The target is a Knr4/Smi1-like domain-containing protein from Pseudomonadota.

Target sequence: MFIPNGKADLQSIINFEHEFHFQIPDDYRKFLQDSNGGACKNSQIKSQELGDLLIDYLFGLDGVDELNLRFWKNELKSEIPQDSLIIGSDSGGGFLLLCLEEGLEGIYYYDHSYLFESSSDTRNTYFIFSTFHELYLELKK

Starting nanobody, numbered sequentially: QVQLQESGGGLVQPGGSLRLSCAASGTIFNTDFGGWYRQAPGKERELVASIINGDYTKYAESVEGRFTISRDNVKNTLYLQMNSLKPEDTAMYYCRDYVYGSWGQGTQVTVSS

In silico complex, binder last:
């Protein structure tokens, strides 16, 4: 079950893109316009390497603190690619990472807290989906 | 400030092999999100290969099966193994640190018959 935060207006999205010097993909922009993030209840996505992942939240614009896209972009800017966003979180403290730059495109699980035994300084980022739309369809099931 | 340095380029005959390396000072270079690009004279820079945290790799179609990107997390070094080289692989090769958006100075690869 997905509970939207609200709707982001187009100007807020454009301002965000200008602030961080990238362009949000059309499928994710539409999600922000329609829902602007939201809470995920009992939403599992399947990772071949990590098993089932329970996603708690998709972040949005103008949310408070750790529910805000700006917060995590600023907090983790020295750890994630310039043209990427932390777009959500699981219940155990991992993140969903959206990468936009050529060569890295996709949705990844970023195990920032090393919750899984397979995670280490040398491997903590796992591919899940090619696009945000694929992620969103899985979360709504 | 991150300063990336490529090495391993040179002149090689068609069918030959080269191994490029890209290194930087310590804690700044992040080989978790790295890439190799190339630019031939008069052409735009193009992606050759990219790697995310050890195992996820992507290759340009023109080099797949011939080139292999890898990293050494102990040495903080990004590699490009280039096999079965062709004249069309002739270019200046650049590495990129996707976290800081840094580029290397480039290393020339020339494949001449």
């Amino acid at each position: 079950m997905f509970i939207p935060n609200g709707k982001a207006d187009l100007q807020s999205i454009i301002n965000f893109e200008h602030e961080f010097h990238f362009q949000i993909p059309d499928d994710y922009r539409k999600f922000l316009q329609d829902s602007n993030g939201g809470a995920c209840k009992n939403s599992q996505i399947k990772s071949q390497e990590l098993g089932d992942l329970l996603i708690d939240y998709l972040f949005g614009l103008d949310g408070v603190d750790e529910l805000n896209l700006r917060f995590w972009k600023n907090e983790l800017k020295s750890e994630i690619p310039q043209d990427s966003l932390i777009i959500g979180s699981d219940s155990g403290g991992g993140f969903l990472l959206l990468c936009l730059e050529e060569g890295l495109e996709g949705i990844y699980y970023y195990d920032h807290s090393y919750l899984f035994e397979s995670s280490s300084d040398t491997r903590n980022t796992y591919f899940i989906f090619s696009t945000f739309h694929e992620l969103y369809l899985e979360l709504k099931k | 400030q991150v300063q990336l340095q490529e090495s391993g380029g040179g002149l090689v005959q068609p069918g030959g092999s080269l191994r490029l390396s890209c290194a930087a000072s310590g804690t700044i270079f992040n080989t978790d999100f790295g890439g190799w690009y190339r630019q031939a004279p008069g052409k735009e820079r193009e992606l050759v290969a990219s790697i995310i945290n050890g195992d996820y790799t992507k290759y340009a179609e023109s080099v797949e099966g011939r080139f292999t990107i890898s990293r050494d997390n102990v040495k903080n070094t990004l590699y490009l193994q280039m096999n079965s080289l062709k004249p069309e692989d002739t270019a200046m090769y650049y590495c990129r640190d996707y976290v800081y958006g840094s580029w290397g100075q480039g290393t020339q690869v020339t494949v001449s018959s």

All structures and binding effects here are computed, not measured.

Is Ile52Phe/Asn53Gly/Asp55Phe/Lys58Arg predicted to leave the nanobody's affinity intact? In its CDR2 loop, Ile52 touches target Leu104, Tyr108 and Thr125, Asn53 hydrogen-bonds to target Asn124, and Asp55 and Lys58 form salt bridges with target Arg123 and Glu105, respectively. No, predicted affinity drops, and the starting design remains the parent for the next trial. The variant has no reliable modelled position, so contacts cannot explain the loss.

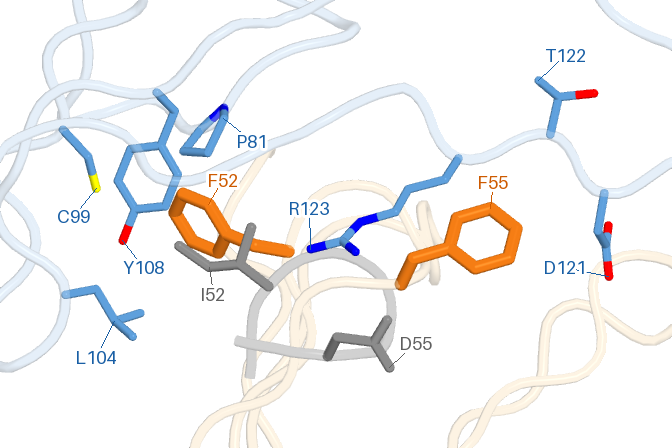
Ile52Phe and Asp55Phe near target Leu104, Tyr108 and Arg123, with old side chains gray, new ones orange and target residues blue. Each close-up shows one of several predicted models, with close polar atoms joined by dashes; the discussion ignores those that don't recur across predictions.

Would Phe33Trp/Asn53Asp/Gly54Leu/Tyr56Asp be expected to bind less well than the parent? Phe33, in CDR1, rests on target Pro81, Leu97 and Leu104. Asn53 meets target Arg123 and Asn124, Gly54 grazes target Thr122, and Tyr56 lies against target Tyr108 and Phe127. No, it is predicted to bind better and becomes the parent. Trp33 additionally reaches target Cys99, Tyr108 and Thr125, and Asp53 forms a salt bridge with target Arg123. Leu54 finds no steady partner, and Asp56 only brushes target Phe127. Broader nonpolar contact and the new charge pair may outweigh the lost ring, though no edit is isolated.

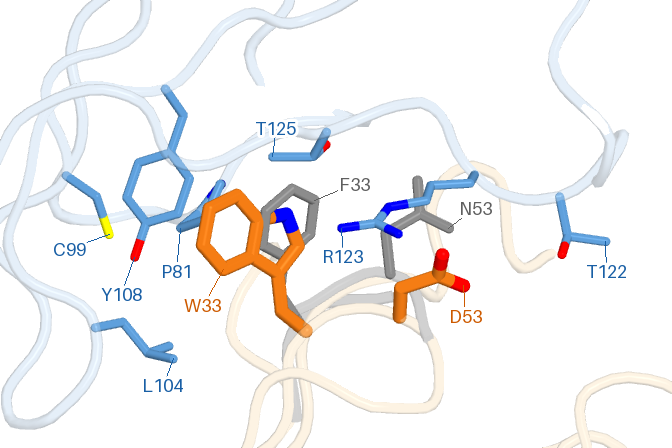
Phe33Trp and Asn53Asp with target Pro81, Cys99, Tyr108, Arg123 and Thr125.

For predicted binding, is Phe29Tyr/Tyr98Lys an improvement or a regression? Phe29, in CDR1, touches target Glu79. Tyr98, in CDR3, contacts target Pro81, Glu101 and Leu104 and shares a backbone hydrogen bond with target Gln82. It is a large regression, and the parent stays. The variant cannot be placed with confidence, leaving the cause open.

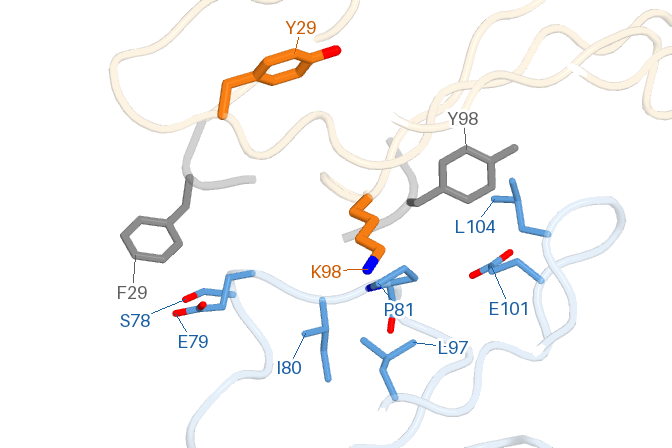
Tyr98Lys and Phe29Tyr, laid onto the parent's pose, near target Glu79, Pro81, Glu101 and Leu104.

Is Asp56Tyr a predicted gain-of-affinity edit? Asp56 makes only glancing contact with target Phe127. Yes, computed affinity improves, and this variant becomes the parent. The restored tyrosine again lies against target Tyr108 and Phe127, an aromatic surface that probably suits a ring better than a short, charged side chain. The second trial therefore seems to have gained despite Tyr56Asp.

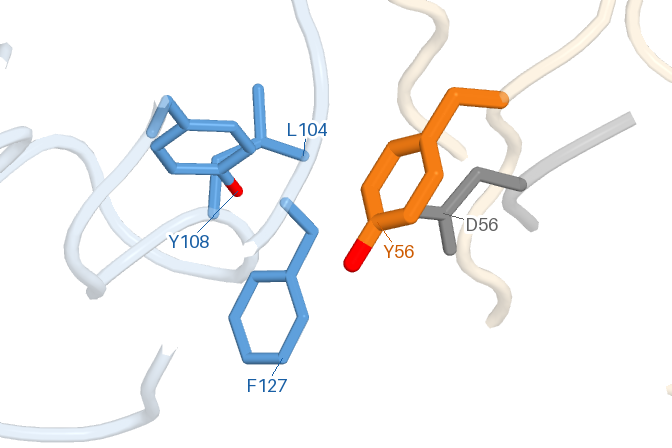
Asp56Tyr beside target Tyr108 and Phe127.

Would Trp33Phe/Lys58Arg help or hurt the modelled interaction? Trp33 spans target Pro81, Leu97, Cys99, Leu104, Tyr108 and Thr125, while Lys58 skims target Gly103 and Leu104. It hurts greatly, so the parent is kept. Arg58 gains backbone hydrogen bonds to target Gly103 and Glu105 and a salt bridge with the latter, but Phe33 loses target Cys99 and Tyr108. The new polar bonds apparently cannot make up for the smaller ring.

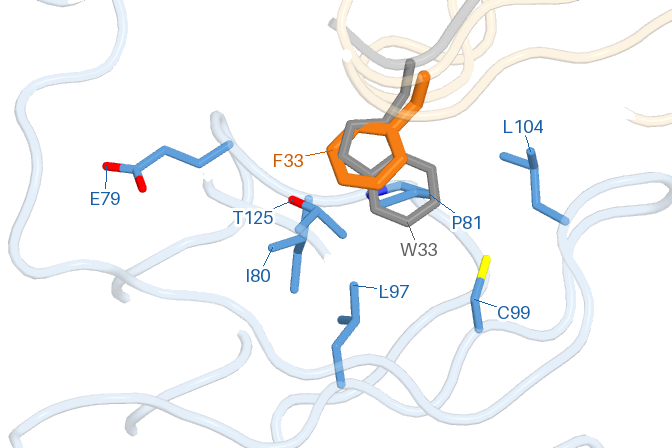
Trp33Phe among target Pro81, Leu97, Cys99, Leu104 and Thr125.

Is binding predicted to be tighter or looser after Thr31Gly/Asp53Asn/Asp55Phe/Tyr56Phe? Thr31, in CDR1, has no steady partner. Asp53 touches target Thr122 and Arg123 and hydrogen-bonds to the backbone of target Asn124 and Thr125. Asp55 pairs with target Arg123, and Tyr56 covers target Tyr108 and Phe127. The prediction is much looser, and the parent stands. Phe56 keeps the aromatic contacts, but Asn53 loses target Thr122 and Asn124, and Phe55 merely leans on target Arg123. Removing both negative charges beside that arginine is a plausible cause.

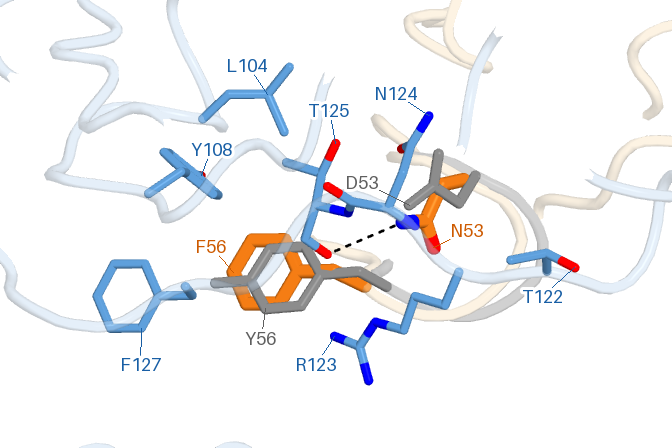
Asp53Asn and Tyr56Phe near target Arg123, Asn124, Thr125, Tyr108 and Phe127.

Does Trp33Phe alone leave computed affinity intact? Trp33 bridges the target's largely nonpolar patch, from Pro81 across to Tyr108 and Thr125. No, predicted affinity falls sharply, and the edit is dropped. Phe33 retains only target Pro81, and the binder's Asp53 and Leu54 lose hold of target Thr122. This isolates the value of tryptophan, whose larger ring system seems both to fill the patch and to help seat CDR2.

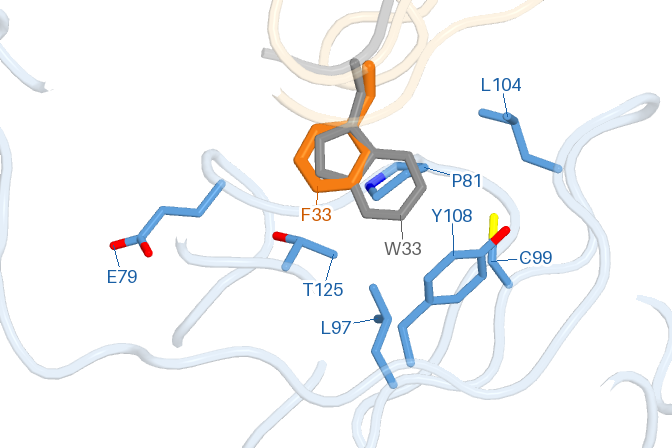
Trp33Phe with target Pro81, Leu97, Cys99, Leu104 and Tyr108.

Would Ile28Asp/Trp33Phe be expected to bind less well than the parent? Ile28, in CDR1, makes no lasting contact, while Trp33 covers the patch around target Leu97 and Leu104. Yes, it is predicted to bind far less well and is discarded. Asp28 finds no steady partner either, and Phe33 misses target Cys99, Leu104 and Tyr108. Losing tryptophan is probably explanation enough.

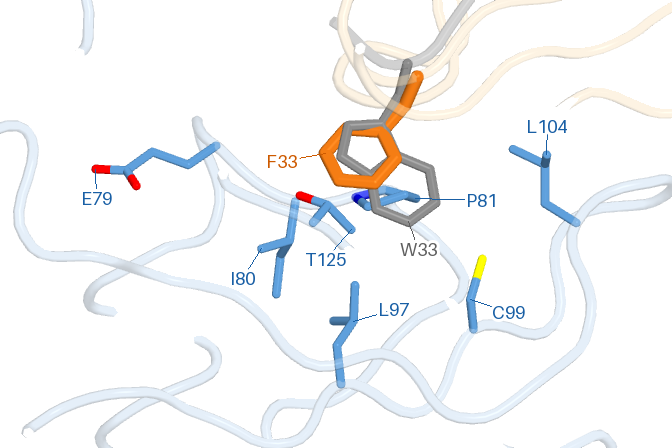
Trp33Phe near target Pro81, Leu97, Leu104 and Thr125.

Does Asp53Met/Leu54Ile/Tyr56Ile/Lys58Asp improve or worsen modelled binding? Asp53 and Leu54 hold the target's Thr122 to Thr125 stretch, partly through backbone hydrogen bonds. Tyr56 meets target Tyr108 and Phe127, and Lys58 grazes target Gly103 and Leu104. It worsens it greatly, leaving the parent in place. Met53 touches target Arg123 and Thr125 without hydrogen bonding, Ile54 disengages, Ile56 leaves the aromatic pair, and Asp58 only skims target Gly103. CDR2 seems to lose its polar and aromatic holds together.

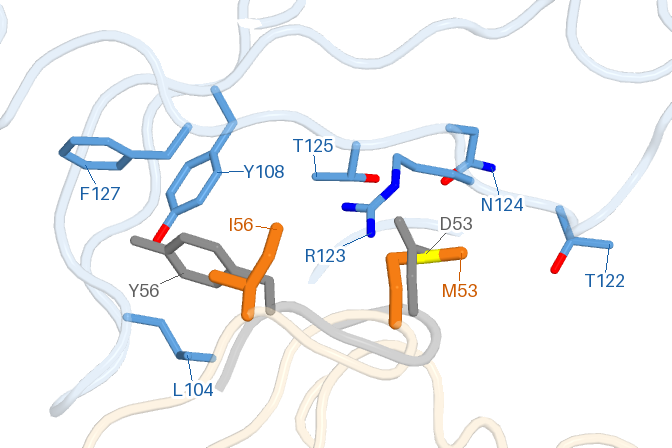
Asp53Met and Tyr56Ile near target Tyr108, Arg123, Thr125 and Phe127.

Is Ser50Trp expected to raise affinity? Ser50, at the start of CDR2, sits against target Leu104. No, it greatly reduces predicted affinity and is not kept. Trp50 still touches that leucine and hydrogen-bonds to the backbone of target Gly103, but the binder's Leu47, Tyr56 and Tyr100 lose contacts with target Glu102, Tyr108 and Gln82, respectively. The bulky ring probably crowds a tight spot and displaces other contacts.

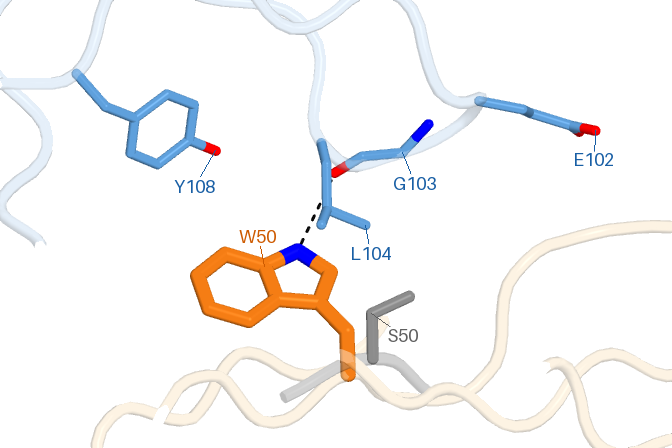
Ser50Trp beside target Glu102, Gly103, Leu104 and Tyr108.

Would Lys58Tyr help or hurt predicted binding? Lys58 only brushes target Gly103 and Leu104. It hurts, and the parent is retained. Tyr58 settles against target Gly103, while the binder's Leu54 loses its backbone hydrogen bond to target Thr122. Giving up a positive charge near the target's acidic loop may also matter.

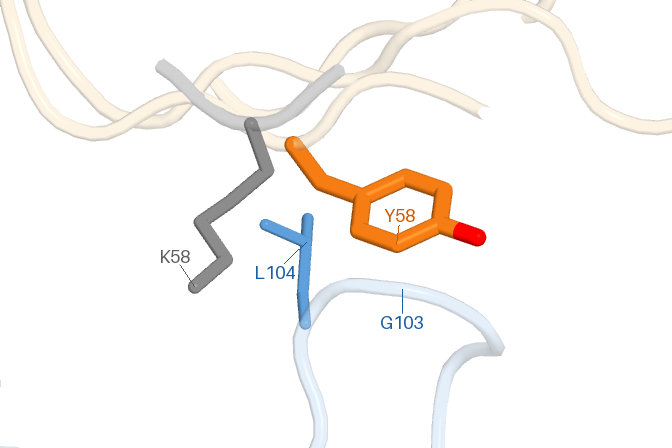
Lys58Tyr next to target Gly103 and Leu104.

Is the modelled binding tighter or looser after Ser50Met/Gly101Thr? Ser50 touches target Leu104, and Gly101, in CDR3, grazes target Gln82. It is much looser, so neither edit carries forward. Met50 adds contact with target Gly103, and Thr101 hydrogen-bonds to target Gln82, but the binder's Leu47 loses target Glu102 and its CDR2 loosens from target Thr122. Crowding at position 50 would fit, though the threonine may contribute.

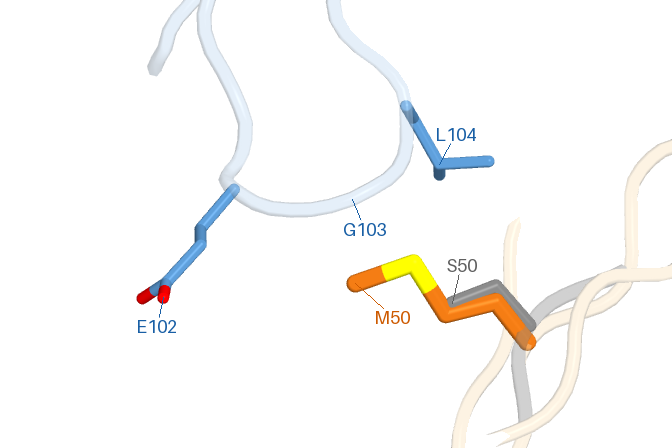
Ser50Met beside target Glu102, Gly103 and Leu104.

Does Ser50Met/Leu54Tyr/Asp55Gln/Tyr56Leu preserve predicted affinity? Ser50 meets target Leu104, Leu54 bonds to the backbone of target Thr122, Asp55 pairs with target Arg123, and Tyr56 contacts target Tyr108 and Phe127. No, computed affinity drops steeply, and the parent stays. Tyr54 lacks the backbone bond, Gln55 trades the salt bridge for a hydrogen bond, and Leu56 misses target Phe127. Met50 reaches target Gly103, but the binder's Leu47 again loses target Glu102, as with every enlargement of position 50 tried. Several losses probably add up.

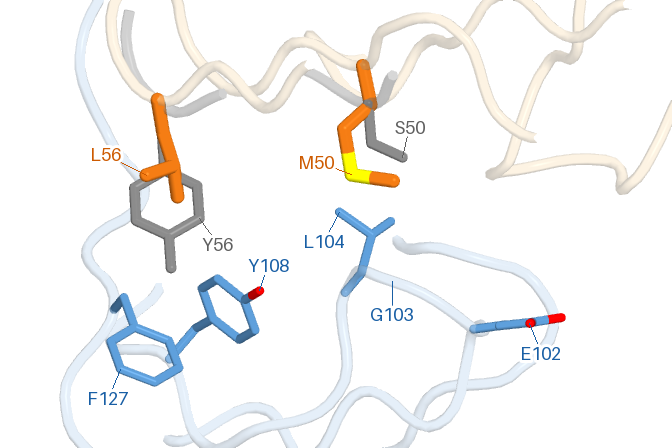
Ser50Met and Tyr56Leu near target Gly103, Leu104, Tyr108 and Phe127.

Would Ile52Ala/Tyr98Pro be expected to bind less well than the parent? Ile52 touches target Leu104, Tyr108 and Thr125. Tyr98 lies against target Pro81, Glu101 and Leu104, with a backbone bond to target Gln82. No, it is predicted to bind better and becomes the parent. Both smaller residues give up target Leu104. Ala52 retains target Tyr108, and Pro98 keeps the other contacts, including the backbone bond. The binder's Tyr37 and Ser50 gain hydrogen bonds to target Glu102 and Gly103, respectively, although its Asp53 loses some contacts. Less bulk may let the target loop settle closer, and proline may stiffen CDR3, but neither edit is tested alone.

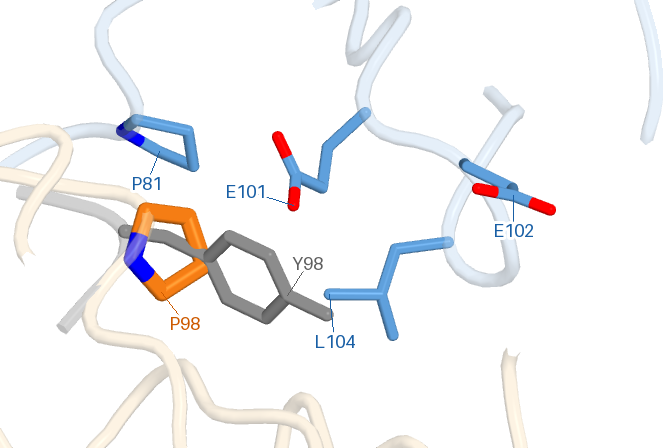
Tyr98Pro with target Pro81, Glu101, Glu102 and Leu104.

For computed binding, is Asn30His/Arg96Tyr an improvement or a regression? Asn30, in CDR1, hydrogen-bonds to the backbone of target Glu79, and Arg96, in CDR3, forms a salt bridge with target Glu101. It is a regression, and the parent is kept. His30 has no steady partner, and Tyr96 scarcely reaches the glutamate. A new salt bridge between the binder's Lys58 and target Glu105 apparently cannot offset those losses.

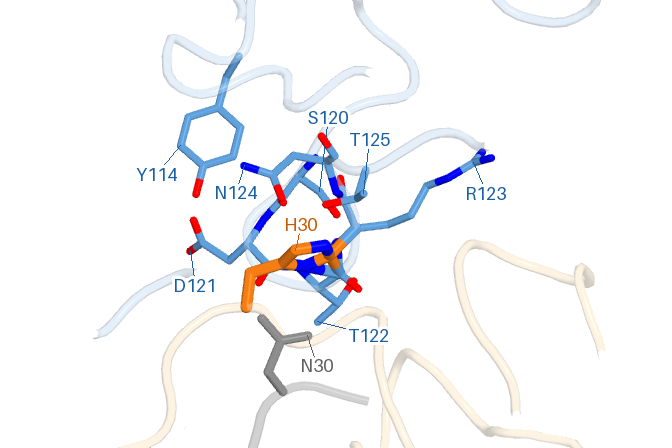
Asn30His, with the parent laid onto the variant's pose, near target Tyr114 and Ser120 to Thr125.

The best design overall carries Phe33Trp/Ile52Ala/Asn53Asp/Gly54Leu/Tyr98Pro and is predicted to bind far better than the start, with a confidently modelled interface.

Final sequence: QVQLQESGGGLVQPGGSLRLSCAASGTIFNTDWGGWYRQAPGKERELVASIADLDYTKYAESVEGRFTISRDNVKNTLYLQMNSLKPEDTAMYYCRDPVYGSWGQGTQVTVSS

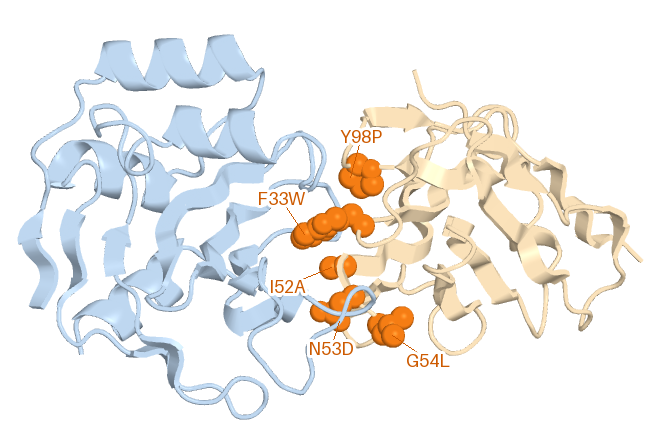
The final complex, with the target pale blue, the binder pale orange and side chains that differ from the start as orange spheres.

Against this target, the predictions favor tryptophan at binder position 33, spanning the patch around target Leu97, Cys99 and Leu104, and tyrosine at 56, against target Tyr108 and Phe127. Single edits support both. They also favor a small residue at binder position 50 and the pairing of alanine at 52 with proline at 98, where the CDR3 backbone bonds to target Gln82. With less direct support, they favor the binder's Asp53 facing target Arg123, Arg96 facing target Glu101, and Asn30 bonding to target Glu79. They argue against shrinking position 33, enlarging 50, placing tyrosine at 58, or stripping CDR2 of its acidic and aromatic side chains.